Minibinder variants against a Thiorhodovibrio anti-sigma factor antagonist

The target is the anti-sigma factor antagonist from Thiorhodovibrio.

Target sequence: MMPSNGQHLDRNTNSMDILVEKQSDALVFVIKGRLDGSTAPRLQEQLISQLAAAPVVILDCAALDYISSAGLRVLLLATKECKKAKRPFGICNLQNEVQEVFKMSGFSSIIGIFDSREQALEKLVPPA

Starting binder sequence: SSEYADLFVFFEAQKVFRKYLKAGLDWKEAVIKVAEYFRKKGIITEQEVKDIVGLLEVLSTFYQ

Computed backbone of the complex, before any changes:
Amino acid sequence: MMPSNGQHLDRNTNSMDILVEKQSDALVFVIKGRLDGSTAPRLQEQLISQLAAAPVVILDCAALDYISSAGLRVLLLATKECKKAKRPFGICNLQNEVQEVFKMSGFSSIIGIFDSREQALEKLVPPA
Amino acid sequence: SSEYADLFVFFEAQKVFRKYLKAGLDWKEAVIKVAEYFRKKGIITEQEVKDIVGLLEVLSTFYQ
Repeated sequence: MMPSNGQHLDRNTNSMDILVEKQSDALVFVIKGRLDGSTAPRLQEQLISQLAAAPVVILDCAALDYISSAGLRVLLLATKECKKAKRPFGICNLQNEVQEVFKMSGFSSIIGIFDSREQALEKLVPPA
Repeated sequence: SSEYADLFVFFEAQKVFRKYLKAGLDWKEAVIKVAEYFRKKGIITEQEVKDIVGLLEVLSTFYQ
């Protein structure tokens, strides 16, 4: 038996929200909040389950405030899976503090990082 | 716990990993040595050691 959020009807701690949007031929994941050890498994499940449904996947991180090593692992796994499948994958709109994490980890040379969603779409989605 | 303590441990793990690779270990040997390094220090849990190992294993696939 899982406890339900109903025991705290007016309070539901959401440290991360994911919105999925289709734009052009890309599936865009809009990530809000924190990507840490408690939320990373949910993002991993959603990303992996939906990679087969879209040839181009973009993470829009404009509202991503924090990333841990668990979050970085999920992004590396998604990058690896997309490379195996020869499907474009990219991240856009990183806030300065989170972008510094990618630079310090050396992952900016491994993961496609774009300044904006428009730039990611231009580079990753083939022309019509 | 500190929001950035986890990343500090991971950055240290990367440095130690690269040191073992430079010393001639293959990546599997190097990951084992990183795990031993952190277990010896005793500053993180066994689950955290496993998480670091998993992250380094994924990372190593981009070096090969």

All structures and effects on binding described here are computed predictions, not measurements.

The first variant has threonine in place of Gln14, in helix 1 of the binder. Its predicted binding strength seems level with that of the starting design, which remains the incumbent. Glutamine forms a hydrogen bond to the backbone of target Ser105, whereas the shorter threonine only grazes that residue. Binder Arg18 picks up a bond to the same backbone, which may offset the loss.

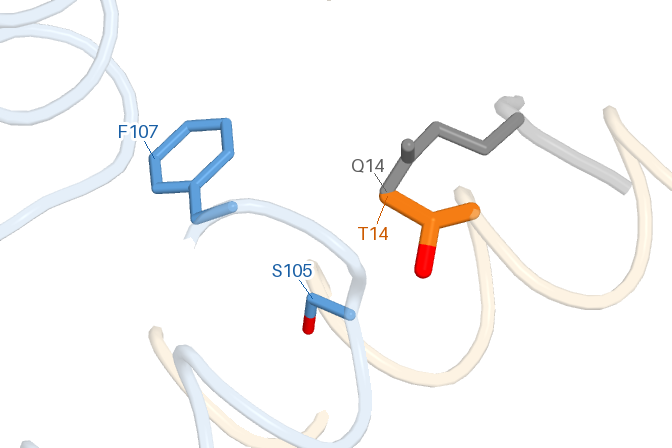
Threonine in place of Gln14 near target Ser105 and Phe107, with the old side chain gray, the new one orange and target residues blue. These views use one predicted model apiece and draw its polar contacts as dashes; a bond that most other predictions lack is treated as absent in the text.

With histidine in place of Arg18, one turn further along helix 1, affinity for the target is estimated to be close to the incumbent's. Arginine only brushes target Ser105 in the starting design, and histidine makes no lasting contact, so there is apparently little to lose. The mutation is not kept.

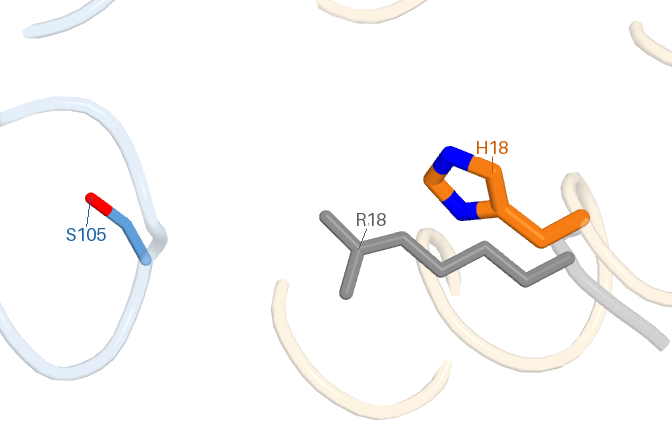
Histidine in place of Arg18, shown with target Ser105.

Leucine in place of Phe11, also in helix 1, gives a binder predicted to hold the target about as well as before. Phenylalanine rests against target Met104 and Ser105, while leucine retains only Met104. A smaller hydrophobic side chain appears sufficient here, but it brings no advantage and Phe11 stays.

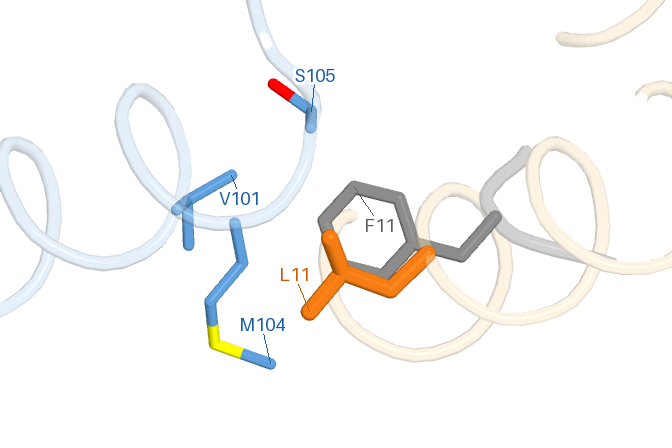
Leucine in place of Phe11, with target Val101, Met104 and Ser105.

Methionine in place of Tyr4, near the start of helix 1, is expected to leave binding about as it is. Tyrosine makes glancing contact with target Tyr66 and Glu97, and methionine with Tyr66 alone. Neither engages the surface closely, which may be why the aromatic ring is dispensable. The incumbent is unchanged.

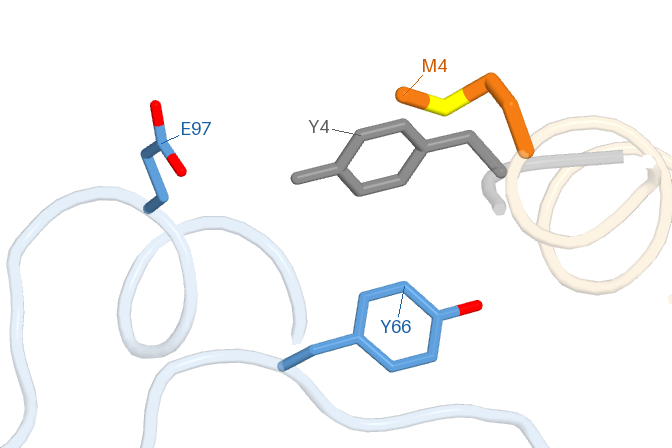
Methionine in place of Tyr4, with target Tyr66 and Glu97.

Introduced into the incumbent, leucine in place of Gln14 produces a predicted gain in binding. The hydrogen bond to the backbone of target Ser105 gives way to packing against that residue. Nearby, binder Phe10 gains contact with target Ser105, binder Phe11 reaches target Val101, and binder Arg18 bonds to the target's Ser105 backbone.

The Arg18 bond also appears with threonine at position 14, without benefit, so the likelier explanation is leucine itself. Its larger nonpolar side chain may complete a hydrophobic patch with the binder's neighboring phenylalanines in a way that threonine cannot. The Leu14 variant becomes the incumbent.

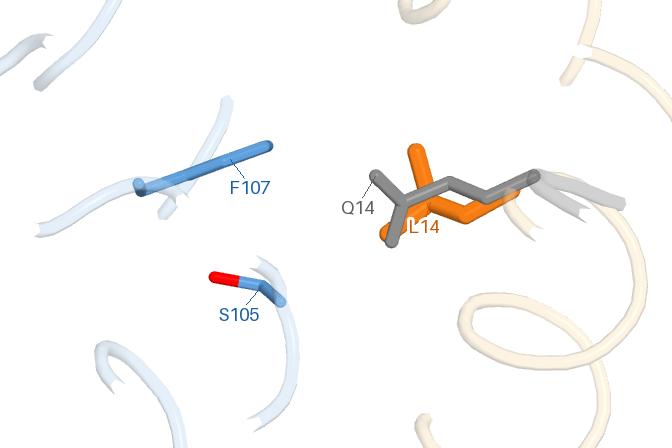
Leucine in place of Gln14, with target Ser105 and Phe107.

Modelled binding strength for the variant with glutamate in place of Arg18 is lower than for this new incumbent. The helix 1 arginine now donates a hydrogen bond to the backbone of target Ser105, and glutamate has no stable contact at all. Beyond lacking a donor, a carboxylate may be unwelcome near the target's backbone carbonyl oxygens, and it adds negative charge to an already acidic binder. Arg18 is retained.

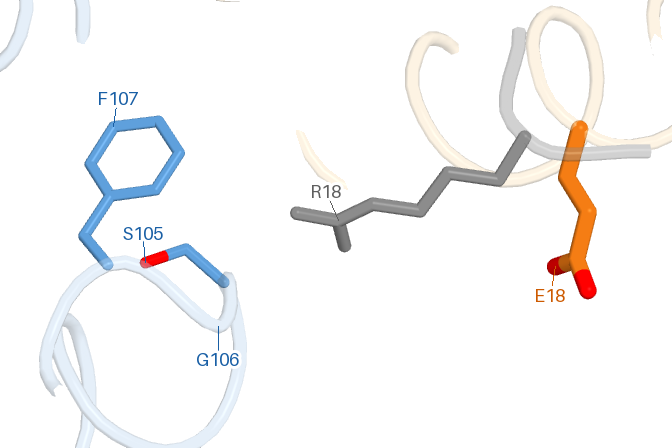
Glutamate in place of Arg18, with target Ser105, Gly106 and Phe107.

With asparagine in place of Ser2, at the binder's amino-terminal end, estimated affinity is close to that of the incumbent. Neither small polar residue stays in contact with the target. A backbone hydrogen bond from binder Glu3 to target Tyr66, lost when Leu14 was introduced, returns without evident benefit. The mutation is not carried forward.

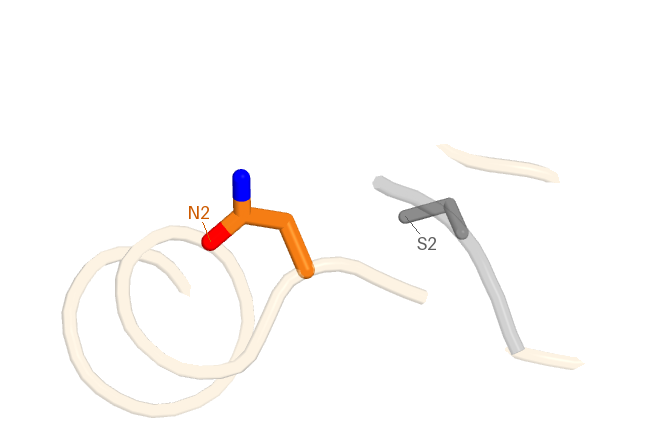
Asparagine in place of Ser2, with the old binder laid onto the new pose and no target residue close enough to draw.

With lysine in place of Glu36, in helix 2, the binder is predicted to bind the target far better. Neither side chain has a steady contact with the target, so direct interactions do not explain the result. Elsewhere, binder Asp51 gains packing against target Ala70, binder Leu55 meets target Leu72, and binder Glu3 regains its backbone bond to target Tyr66, while binder Phe10 leaves target Ser69.

Reversing the charge could alter long-range electrostatics or the way the binder's helices settle together, but both ideas are conjecture. This variant, carrying Leu14 and Lys36, becomes the incumbent.

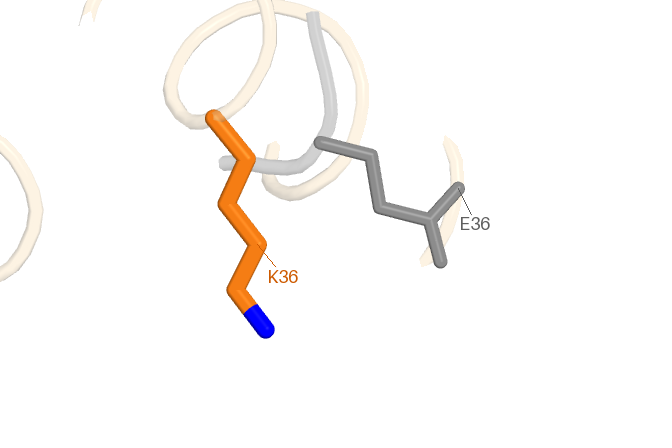
Lysine in place of Glu36, with the old binder superposed on the new pose and no target residue near enough to show.

Threonine in place of Asp6, in helix 1, is expected to weaken binding. Aspartate sits against target Ser69 and forms hydrogen bonds to both its backbone and its side chain. Threonine keeps none of this, and the binder also loses Glu3's backbone bond to target Tyr66 and Leu7's contact with target Ser68. Ser69 lies at the start of a target helix, where exposed backbone NH groups tend to suit a carboxylate, and a neutral hydroxyl is probably a poor substitute. Asp6 stays.

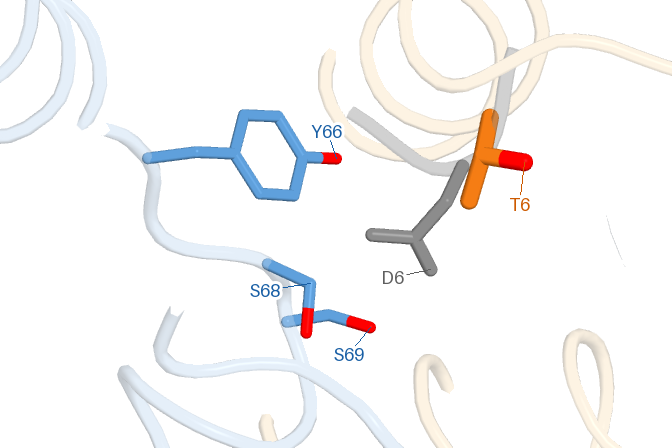
Threonine in place of Asp6, with target Tyr66, Ser68 and Ser69.

Introduced into helix 3 of the incumbent, methionine in place of Phe62 produces a large loss in computed binding. Both side chains lie against target Leu76, Thr79, Lys80 and Ile110, so a change of partners cannot account for it. A broad, rigid ring may fill this site more fully than a slender, flexible chain. Farther away, binder Asp6 also loses its packing against target Ser69. The mutation is dropped.

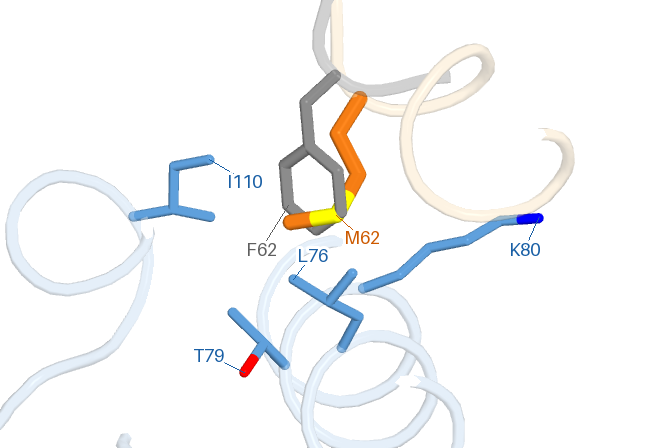
Methionine in place of Phe62, with target Leu76, Thr79, Lys80 and Ile110.

Histidine in place of Arg18 comes up again, now alongside Leu14 and Lys36, and predicted binding strength seems level with the incumbent's. This time arginine has a hydrogen bond to the backbone of target Ser105 to give up, and histidine offers no persistent contact in return. The bond therefore appears to contribute little, which suggests that glutamate's penalty at this position comes mainly from its negative charge. The incumbent stands.

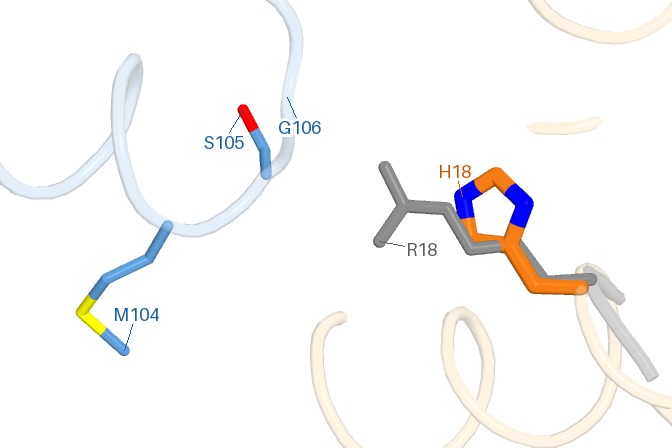
Histidine in place of Arg18, with target Met104, Ser105 and Gly106.

For the variant with alanine in place of Ile52, in helix 3, affinity is estimated to be far lower than the incumbent's. Isoleucine only skims target Ser69 and alanine has no regular contact, a small difference for so large an effect. However, binder Asp6 stops packing against target Ser69, and binder Asp51 against target Ala70. The bulk of isoleucine may support the binder's own core and hold these residues in position. Ile52 is retained.

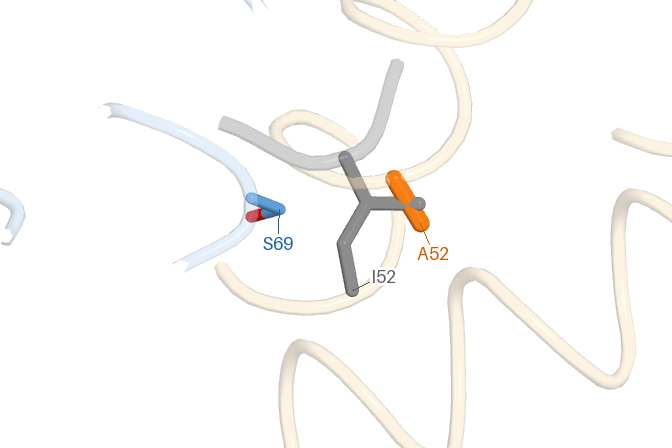
Alanine in place of Ile52, shown with target Ser69.

With proline in place of Glu3, in the first turn of helix 1, the binder is modelled as binding about the same. Glutamate lies against target Tyr66 and makes a backbone hydrogen bond to it, while proline keeps only the bond. That side-chain packing seems expendable, and proline is generally easier to accommodate at the start of a helix than in its middle. The incumbent keeps Glu3.

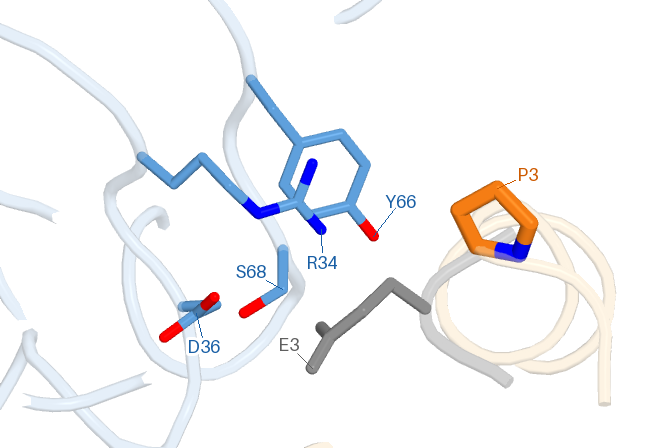
Proline in place of Glu3, with target Arg34, Asp36, Tyr66 and Ser68.

Glutamine in place of Gly54, in helix 3, is expected to weaken binding greatly. Both residues make only marginal contact with target Arg73, but the surroundings change. Binder Asp6, Asp51 and Leu55 lose packing against target Ser69, Ala70 and Phe107, respectively, while binder Phe10 gains target Ser69 and binder Leu14 gains target Phe107. One reading is that a long side chain here disturbs the seating of helix 3 without adding a useful interaction of its own. Gly54 stays.

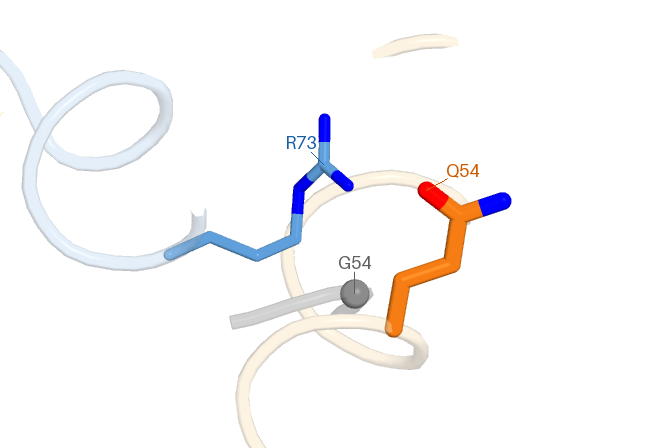
Glutamine in place of Gly54, shown with target Arg73.

Isoleucine in place of Leu55, the next residue in helix 3, produces a large predicted loss in binding. Leucine spans target Ser69, Leu72, Arg73, Leu76 and Phe107. Isoleucine keeps Ser69 and Arg73 but none of the hydrophobic partners, and binder Leu59 also parts from target Leu76. Since the two side chains are isomers, shape is the probable cause: leucine branches farther from the backbone and may reach into the site more effectively. The mutation is discarded.

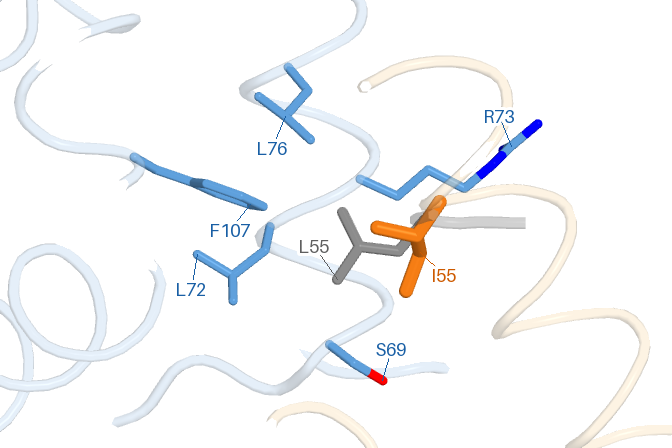
Isoleucine in place of Leu55, with target Ser69, Leu72, Arg73, Leu76 and Phe107.

Computed binding strength for the variant with lysine in place of Arg39, in helix 2, seems level with the incumbent's. Neither residue maintains contact with the target, and the positive charge is preserved, so the interface probably registers little difference. The mutation is not kept.

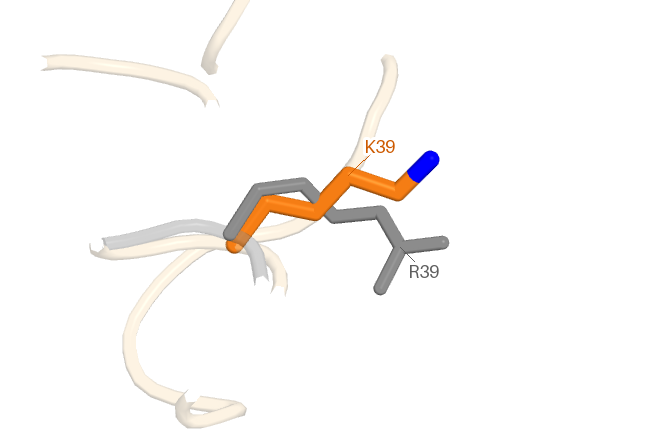
Lysine in place of Arg39, with no target residue close enough to draw.

The best design overall carries leucine in place of Gln14 and lysine in place of Glu36. It is predicted to bind far better than the starting design, and its interface is modelled with confidence.

Final binder sequence: SSEYADLFVFFEALKVFRKYLKAGLDWKEAVIKVAKYFRKKGIITEQEVKDIVGLLEVLSTFYQ

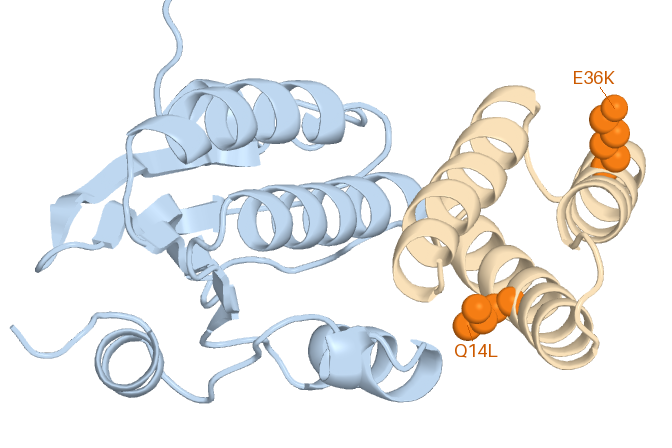
The whole final complex, with the target pale blue, the binder pale orange and the changed side chains, Leu14 and Lys36, as orange spheres.

For this target, the predictions favor a closely fitted hydrophobic face built from binder helices 1 and 3, with a polar anchor at its edge. In helix 3, they favor leucine at position 55 against target Leu72, Leu76 and Phe107, and an aromatic ring at position 62 among target Leu76, Thr79, Lys80 and Ile110. Hydrophobicity alone appears insufficient, since isoleucine at 55 and methionine at 62 both fare much worse. Binder Val58 and Leu59 extend this face, though neither is varied.

In helix 1, the predictions favor aspartate at position 6 to hydrogen-bond with target Ser69, and leucine over glutamine or threonine at position 14, beside target Ser105. Binder Leu7, Phe10 and Phe11 together cover target Val101, Met104, Ser105 and Phe107, with leucine also acceptable at position 11. Binder positions 2, 3 and 4 tolerate the mutations tried.

Residues with little or no direct contact also matter. The predictions favor the bulk of isoleucine at binder position 52, glycine over glutamine at 54, and lysine over glutamate at 36, although the reason for that last preference is unresolved. They argue against glutamate at position 18, and against assuming that a mutation is harmless because it looks conservative or lies outside the main contacts.